Client: The target is the acyl carrier protein of a Rhodospirillaceae bacterium, a small helical protein that carries growing acyl chains in fatty acid synthesis. The binder is a nanobody. How does the starting design sit?
Target sequence: MTPTETISVMSLKKLTDLFRETFEDESLVLRPDLTARDVEKWDSFNHISLVIGIETIFDITLTTKEISAMGNVGDLIACLQGKDIDIAWGKDRF
Starting design: QVQLQESGGGLVQAGGSLRLSCAASGQTSSIAVTGWFRQAPGKEREFVALIIRRDGSTYYADSVQGRFTISRDNAETTVYLQMNSLKPEDTAVYYCAARVFELGGGFRLSLYWGQGTQVTVSS

Modelled complex:
Amino acid sequence: MTPTETISVMSLKKLTDLFRETFEDESLVLRPDLTARDVEKWDSFNHISLVIGIETIFDITLTTKEISAMGNVGDLIACLQGKDIDIAWGKDRF
Amino acid sequence: QVQLQESGGGLVQAGGSLRLSCAASGQTSSIAVTGWFRQAPGKEREFVALIIRRDGSTYYADSVQGRFTISRDNAETTVYLQMNSLKPEDTAVYYCAARVFELGGGFRLSLYWGQGTQVTVSS
């Protein structure tokens, strides 16, 4: 059994690991309402680092308009889904 | 892995200029972003400027916008910070930082720091 849910769980893990590494916070847990204000080390350098990391991990391009329209991680996940990335919130992990 | 070496710091009069250099060695083609930070005594390290390797785009802290310019050499292994119209509040240790895409580690952007170079701006 290799359901699409396995791929989407791995994609969310990749994104979580990227956030943890970028912001140096191994306890960070992604949630739909997480914003930049919830993360202590979200400066311009780490913001750009994160965007590049997402583009690299998922082999996509994020436009300035798309980035500016994001208010939280839920918006980021929705943006990735709109680019055909198989990523979704886990059912029992939040 | 990547090593970063800063140079160019020193003592300068207010209104003067300095150019800092950050020479990268190792797997430098894997550098995604290079930037400068600074830390004055008793203060937190703060962002100054960055340059994105892919397209050369630059970003600056508000406190240095219009006075500092980040650039790179043609080989993209050395990044410069041209600091003009220096003020006493620019006095700090300046650190080069690089965000590096790690091969084989998959999905990692590791952070590397140089040792720092002192800039002192006298009034």

Consultant: Every structure and every verdict on binding here comes from calculation, not from experiment, so whether any design really binds is unknown. Numbering simply runs along each chain, without an antibody scheme.

The modelled nanobody centers on the target's Phe45. Binder residues Val33 (CDR1), Phe37 and Phe47 (framework), Leu50 (CDR2) and Leu111 (CDR3) all pack there. Leu50, Ile52 and Tyr59 of CDR2 cover the target's Ile48. In CDR3, Arg99 packs on Phe45 and Ser49 and hydrogen-bonds to Asn46, Ser49 and the backbone of Thr22. Arg108 forms a salt bridge with the target's Glu21, while Phe101 and Phe107 lie against Thr56 and Ile57. This design is the first parent.

Client: Trial 1 pairs p.Val33Gln in CDR1 with p.Phe101Asn in CDR3. What happens?

Consultant: Predicted affinity decreases sharply, and the parent stays. Val33 packs on the target's Phe45 and Phe101 on its Thr56; with both replaced, the model offers no binding pose it can trust. Probably two polar side chains suit these apolar contacts poorly, but the pair can't be separated.

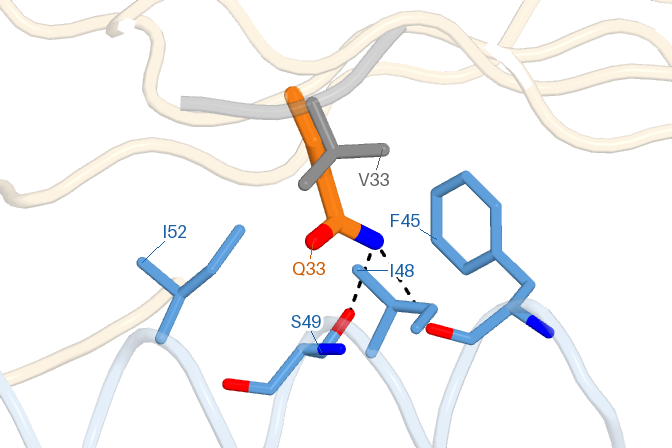
Close-up of p.Val33Gln beside the target's Phe45, Ile48, Ser49 and Ile52, with the old side chain gray, the new one orange and the target blue. These views use one predicted model apiece and draw its polar contacts as dashes; a bond that most other predictions lack is treated as absent in the text.

Client: Trial 2 combines p.Leu50Val in CDR2 with p.Arg99Leu in CDR3. Does the parent change?

Consultant: No, this pair ranks far worse in the calculation. Leu50 packs on the target's Phe45 and Ile48, and Arg99 hydrogen-bonds to Thr22, Asn46 and Ser49. The variant's placement is too uncertain to read new contacts. A likely factor is that leucine can't make the side-chain hydrogen bonds of arginine, though the smaller Val50 may contribute.

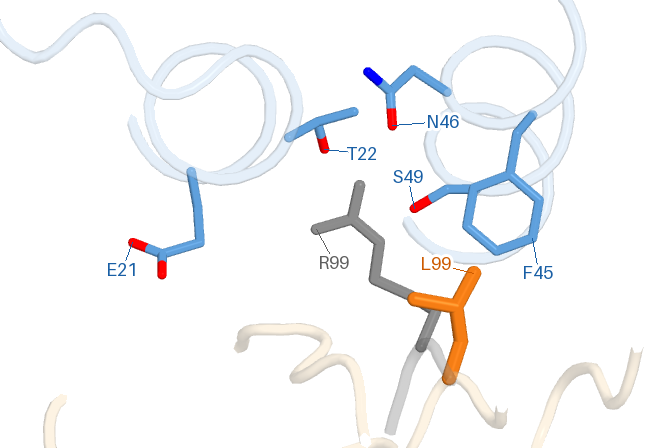
Close-up of p.Arg99Leu beside the target's Glu21, Thr22, Phe45, Asn46 and Ser49.

Client: Trial 3 keeps position 99 polar with p.Arg99Gln, and adds p.Glu102Thr, also in CDR3. How does that fare?

Consultant: It is strongly disfavored by the calculation, so the parent stands. Again the model can't place the binder reliably. Glu102 has no steady contact with the target to lose, whereas Arg99 has several. Glutamine is polar but shorter and uncharged, which may leave it a poor substitute; the trial doesn't isolate it.

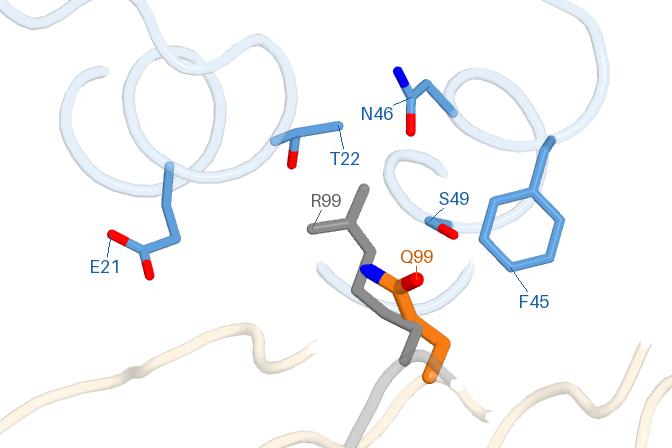
Close-up of p.Arg99Gln beside the target's Glu21, Thr22, Phe45, Asn46 and Ser49.

Client: Trial 4 is a single replacement in CDR1, p.Val33Leu. What is the result?

Consultant: Predicted affinity increases, and Leu33 enters the parent. Valine packs only on the target's Phe45; leucine packs on Phe45, Ile48 and Ser49. Elsewhere, the backbone of Leu109 gains a hydrogen bond to Glu21. The larger apolar side chain plausibly covers more of this apolar patch.

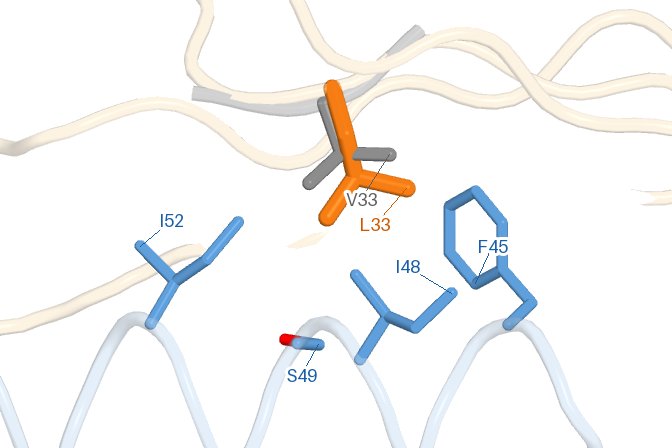
Close-up of p.Val33Leu beside the target's Phe45, Ile48, Ser49 and Ile52.

Client: Trial 5 removes two arginines, with p.Arg54Leu in CDR2 and p.Arg108Thr in CDR3. Where does it rank?

Consultant: It ranks worse than the parent, which is kept. In the parent, Arg54 forms a salt bridge with the target's Glu55 and Arg108 one with Glu21. Leu54 has no steady contact, and Thr108 only packs on Glu21. Leu33 also loses Ile48, and Leu109 its backbone hydrogen bond. Losing two positive charges opposite two acids is a reasonable explanation, with the shares unknown.

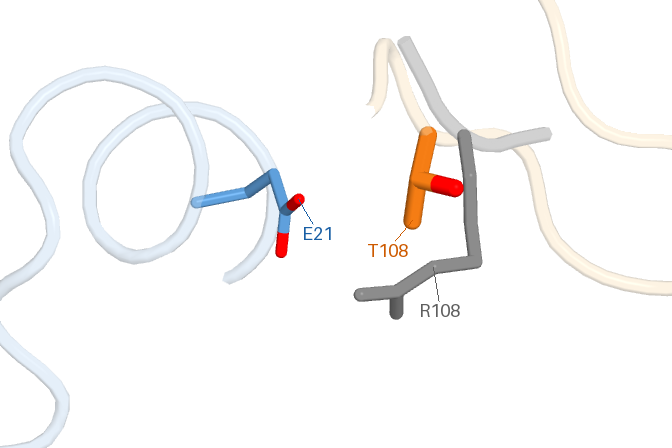
Close-up of p.Arg108Thr beside the target's Glu21.

Client: Trial 6 makes two CDR3 replacements, p.Arg99His and p.Leu109Lys. Is the pair favored?

Consultant: It is heavily disfavored, and neither is carried forward. His99 still packs on the target's Phe45 and Ser49 and hydrogen-bonds to Ser49, but the bonds to Asn46 and the Thr22 backbone are gone. Lys109 gains hydrogen bonds to Thr22 and Ser49 while losing the backbone bond to Glu21. Histidine is shorter than arginine, so it may not replace its full set of polar contacts.

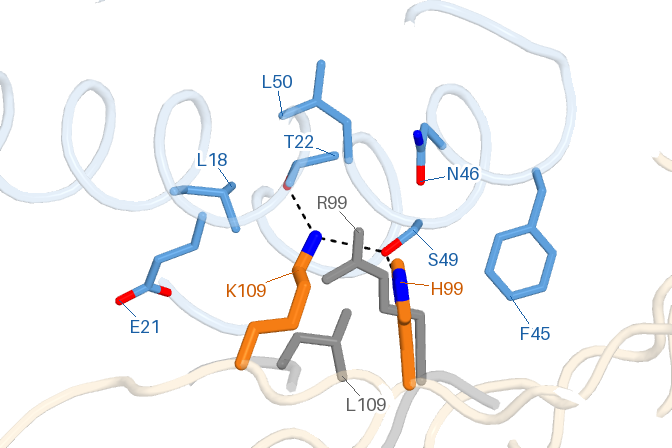
Close-up of p.Arg99His and p.Leu109Lys beside the target's Leu18, Glu21, Thr22, Phe45, Asn46, Ser49 and Leu50.

Client: Trial 7 joins p.Ser57Gly in CDR2 to p.Arg108His in CDR3. What does the calculation say?

Consultant: The pair ranks better, and both replacements join the parent. Position 57 has no steady target contact before or after. At 108, arginine's salt bridge with the target's Glu21 gives way to a hydrogen bond from histidine. Histidine can evidently still pair with this acid in the model, but the contacts don't show why the prediction improves, or which replacement is responsible.

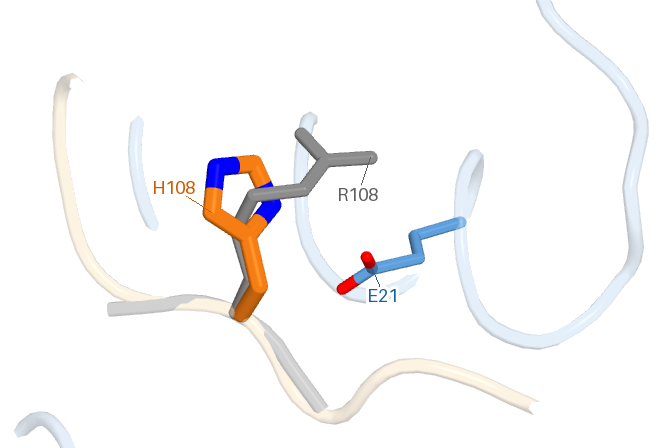
Close-up of p.Arg108His beside the target's Glu21.

Client: Trial 8 takes p.Tyr59Phe in CDR2 with p.Leu109Ile in CDR3. Does predicted affinity move?

Consultant: It stays about level, so the parent is unchanged. Tyr59 packs on the target's Ile48, and Phe59 on Ser44 instead. Ile109 gives up the target's Ile52 for Leu18, Glu21 and Thr22, keeping its backbone hydrogen bond to Glu21. Both replacements preserve apolar surface, which may be why little changes.

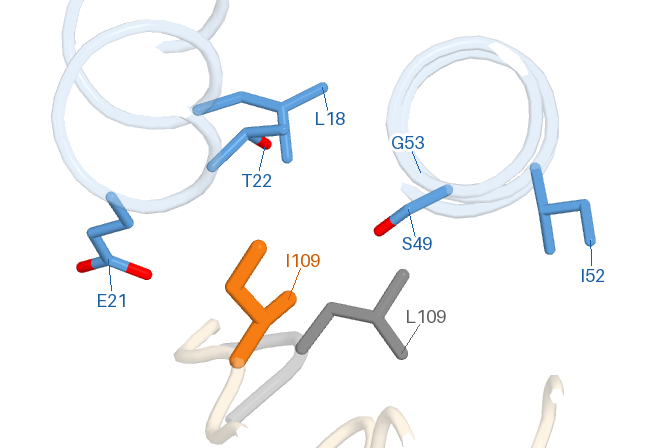
Close-up of p.Leu109Ile beside the target's Leu18, Glu21, Thr22, Ser49, Ile52 and Gly53.

Client: Trial 9 tries p.Leu33Ile in CDR1 and returns arginine to CDR3 with p.His108Arg. Better or worse?

Consultant: Worse, by prediction, and the parent remains. Ile33 keeps the target's Phe45, Ile48 and Ser49 and adds Ile52. Arg108, however, only grazes Glu21, where His108 forms a hydrogen bond. That weaker polar contact could explain the drop, though the change at 33 can't be excluded.

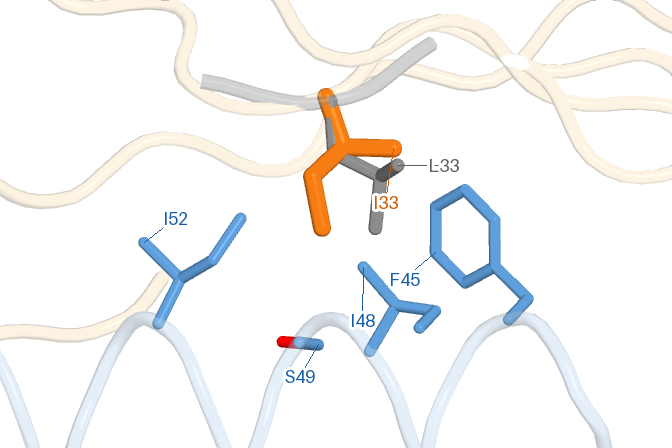
Close-up of p.Leu33Ile beside the target's Phe45, Ile48, Ser49 and Ile52.

Client: Trial 10 puts valine at two places, p.Ala32Val in CDR1 and p.Leu109Val in CDR3. How does it rank?

Consultant: It ranks better, and both valines are carried forward. Ala32 makes only marginal contact with the target's Ile52, and Val32 has no steady contact. Val109 loses leucine's packing on Ile52 but keeps the backbone hydrogen bond to Glu21. Listed contacts shrink overall, so they don't explain the gain, and neither valine can be credited alone.

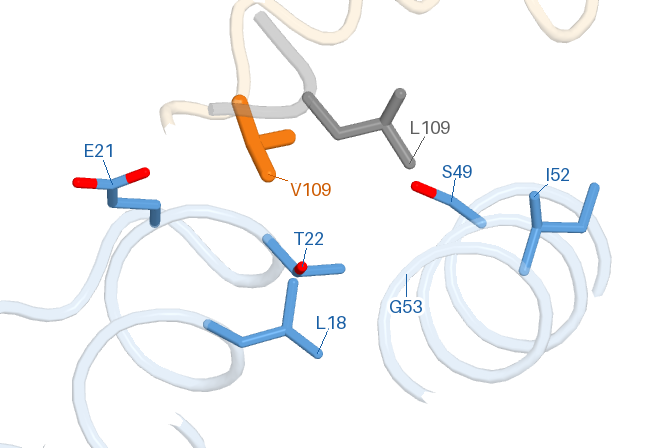
Close-up of p.Leu109Val beside the target's Leu18, Glu21, Thr22, Ser49, Ile52 and Gly53.

Client: Trial 11 sets an aromatic at position 99, p.Arg99Tyr, alongside p.Phe107Thr, both in CDR3. What follows?

Consultant: Predicted affinity falls steeply, leaving the parent in place. Arg99 brings its hydrogen bonds to Thr22, Asn46 and Ser49, and Phe107 packs on the target's Thr56 and Ile57. No dependable pose emerges for the variant. Tyrosine lacks arginine's charge and threonine is much smaller than phenylalanine; either loss could matter.

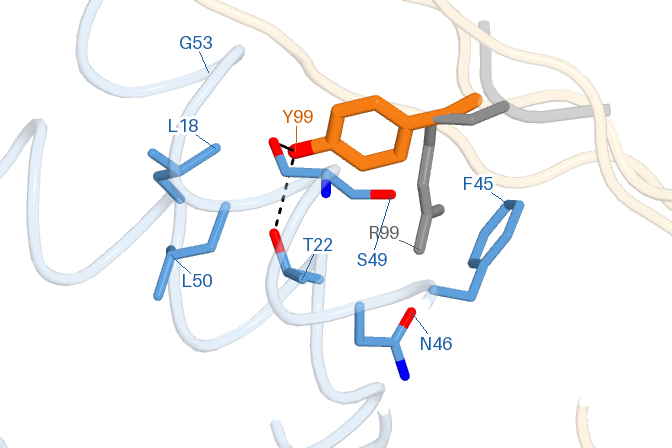
Close-up of p.Arg99Tyr beside the target's Leu18, Thr22, Phe45, Asn46, Ser49, Leu50 and Gly53.

Client: Trial 12 is p.Leu111Tyr alone, late in CDR3. Does it help?

Consultant: The calculation disfavors it, so Leu111 stays. Leucine packs on the target's Phe45; tyrosine keeps that, also packs on Glu24 and hydrogen-bonds to Asn46. More contacts accompany a worse rank, so the contacts don't account for it. The bulk of the aromatic ring may be a poor fit here.

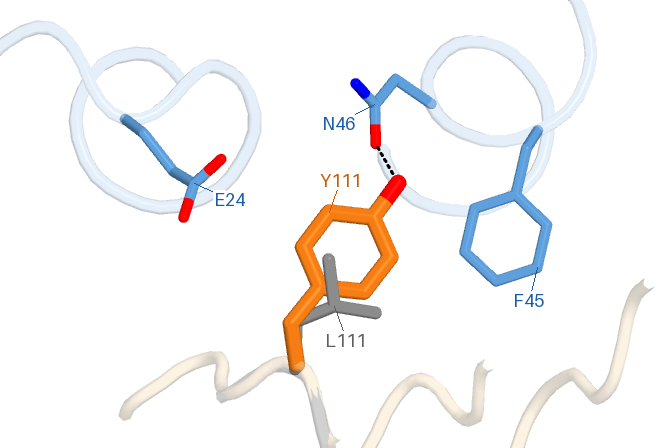
Close-up of p.Leu111Tyr beside the target's Glu24, Phe45 and Asn46.

Client: Trial 13 restores valine in CDR1 with p.Leu33Val and adds p.Tyr59Phe in CDR2. Any shift?

Consultant: Hardly any; the two designs rank about equally, and the parent is kept. Val33 retains the target's Phe45 but loses Ile48 and Ser49, while Phe59 still packs on Ile48. Phe101 regains Thr56, which might offset some of the loss. Leucine's advantage at 33 is thus less clear in this parent.

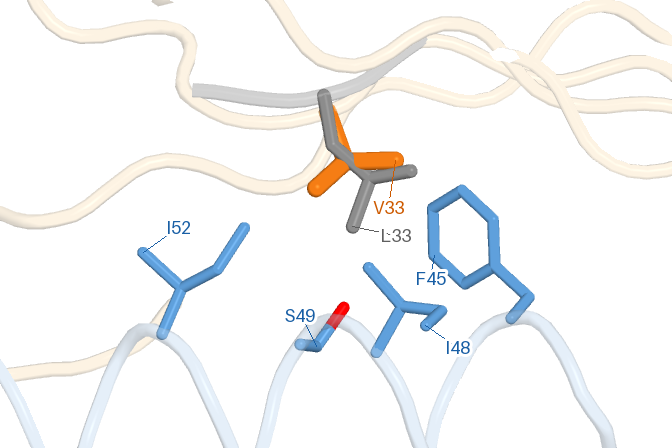
Close-up of p.Leu33Val beside the target's Phe45, Ile48, Ser49 and Ile52.

Client: Trial 14 introduces two tryptophans, p.Gly35Trp in CDR1 and p.Arg54Trp in CDR2. What is predicted?

Consultant: A large loss of affinity, so neither is kept. Gly35 lies at the edge of contact with the target's Phe45, and Arg54 has its salt bridge with Glu55. The variant has no pose firm enough to interpret. Tryptophan is far bulkier than glycine and can't replace arginine's charge, so either replacement may be to blame.

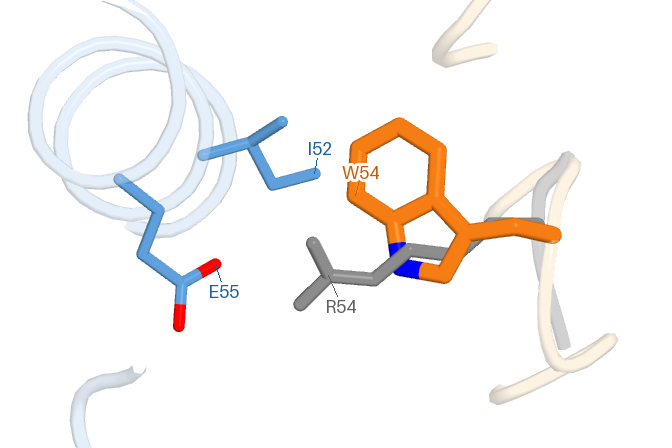
Close-up of p.Arg54Trp, laid onto the earlier design's pose, beside the target's Ile52 and Glu55.

Client: Trial 15 is p.Phe107Leu in CDR3. Where does that land?

Consultant: Level with the parent, which therefore stays. Phe107 packs on the target's Thr56 and Ile57; Leu107 holds both and adds Gly53, while His108 loses its hydrogen bond to Glu21. An apolar side chain seems to suffice here without an aromatic ring.

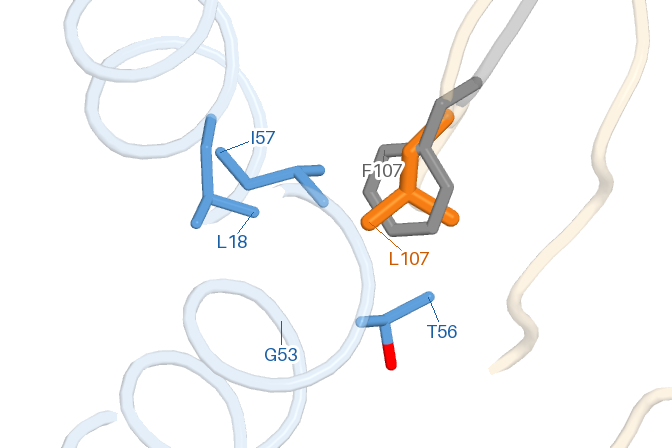
Close-up of p.Phe107Leu beside the target's Leu18, Gly53, Thr56 and Ile57.

Client: Trial 16 brings together p.Tyr59Arg in CDR2 and p.Leu111Phe in CDR3. Is it favored?

Consultant: No, it ranks worse, and the parent holds. Tyr59 packs on the target's Ile48, but Arg59 has only a faint contact. Phe111 packs on Phe45 just as leucine does. Ring bulk at 111 is again a possible cause, but this pair alone can't settle it.

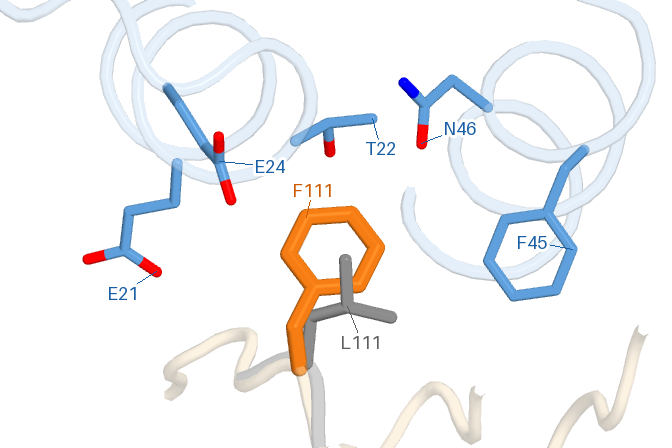
Close-up of p.Leu111Phe beside the target's Glu21, Thr22, Glu24, Phe45 and Asn46.

Client: Trial 17 returns to position 108 with p.His108Arg, plus p.Glu102Ser, both in CDR3. What changes?

Consultant: The predicted ranking barely changes, and the parent is retained. Arg108 replaces histidine's hydrogen bond to the target's Glu21 with packing and a salt bridge. Position 102 has no steady contact either way. Both side chains can pair with the acid, which may be why they score alike.

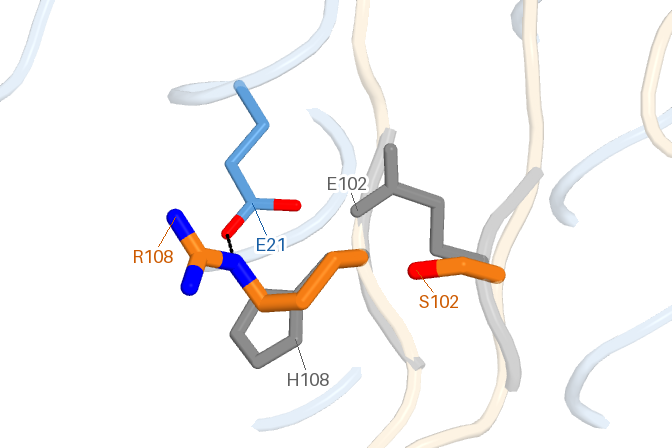
Close-up of p.His108Arg and p.Glu102Ser beside the target's Glu21.

Client: Trial 18 is p.Tyr59Arg by itself in CDR2. What is its effect?

Consultant: Essentially none on predicted affinity, so tyrosine remains. Packing on the target's Ile48 dwindles to a slight touch, apparently at little cost. Since this replacement is neutral alone, the drop in trial 16 more likely comes from Phe111, or from the combination.

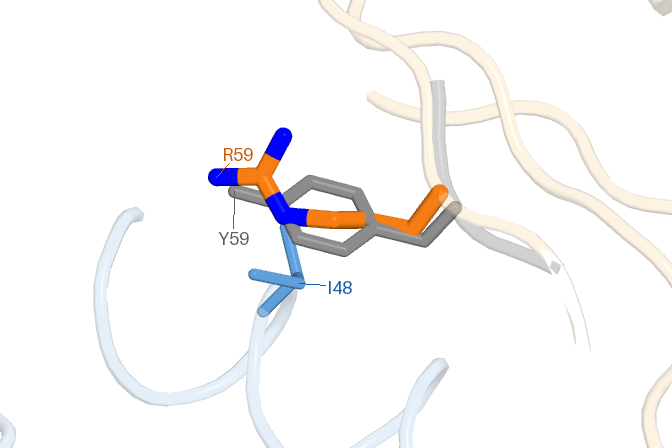
Close-up of p.Tyr59Arg beside the target's Ile48.

Client: Trial 19 pairs p.Leu33Met in CDR1 with p.Tyr59Phe in CDR2. Does the parent move?

Consultant: It doesn't; the pair ranks about the same. Met33 keeps leucine's contacts with the target's Phe45, Ile48 and Ser49, and Phe59 packs on Ser44 and Ile48. Similar apolar side chains appear interchangeable here.

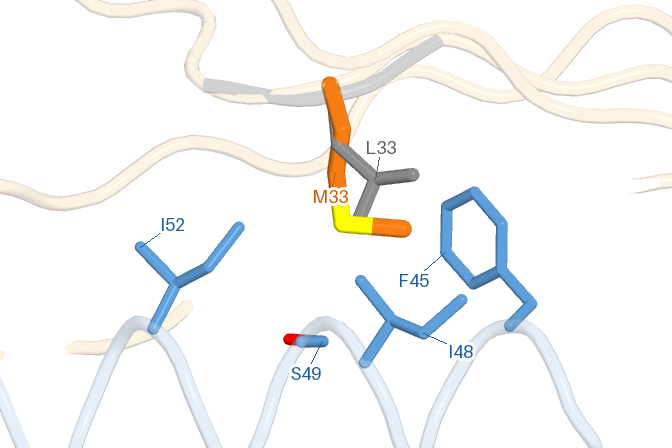
Close-up of p.Leu33Met beside the target's Phe45, Ile48, Ser49 and Ile52.

Client: Which design is best overall, then?

Consultant: The parent from trial 10, which ranks far better than the start by prediction. It carries p.Ala32Val, p.Val33Leu, p.Ser57Gly, p.Arg108His and p.Leu109Val.
Final design: QVQLQESGGGLVQAGGSLRLSCAASGQTSSIVLTGWFRQAPGKEREFVALIIRRDGGTYYADSVQGRFTISRDNAETTVYLQMNSLKPEDTAVYYCAARVFELGGGFHVSLYWGQGTQVTVSS

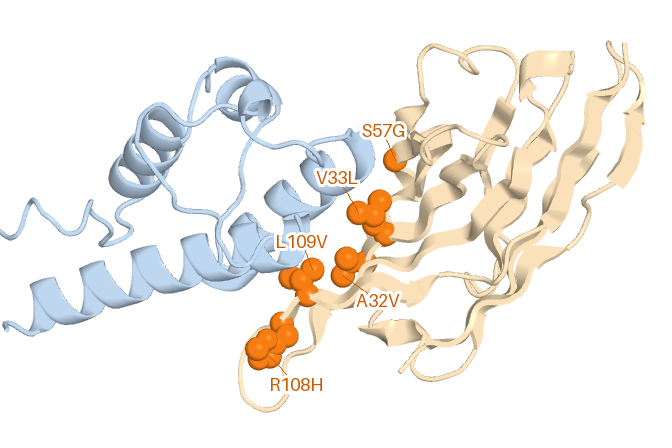
The whole final complex, with the target pale blue, the binder pale orange and the side chains that differ from the start as orange spheres.

Client: What does this target want from a binder?

Consultant: The predictions favor an apolar center around the target's Phe45 and Ile48, ringed by polar contacts. At binder position 33, a medium-sized apolar side chain suits; leucine beats valine in the starting design, but valine and methionine come out level later, each alongside p.Tyr59Phe. Leucine at 111 is preferred to tyrosine and probably to phenylalanine. Position 107 accepts phenylalanine or leucine, and 59 is tolerant, even of arginine.

Arginine at 99 looks hardest to replace: leucine, glutamine, histidine and tyrosine all accompany large predicted losses, though always with a second replacement. Position 108 should offer Glu21 a polar partner, histidine or arginine, with no clear winner. Keeping Arg54 opposite Glu55 is prudent, since both trials that remove it do worse, again in pairs. At 109, valine or isoleucine preserves the backbone hydrogen bond to Glu21; lysine loses it in a pair that does badly.

What to avoid is polar side chains in the apolar center, the loss of Arg99, and aromatic bulk at 111. Tryptophan at 35 is also a risk, though untested alone. Finally, counting contacts isn't enough: Tyr111 adds some and ranks worse, while the valine pair of trial 10 loses some and ranks better.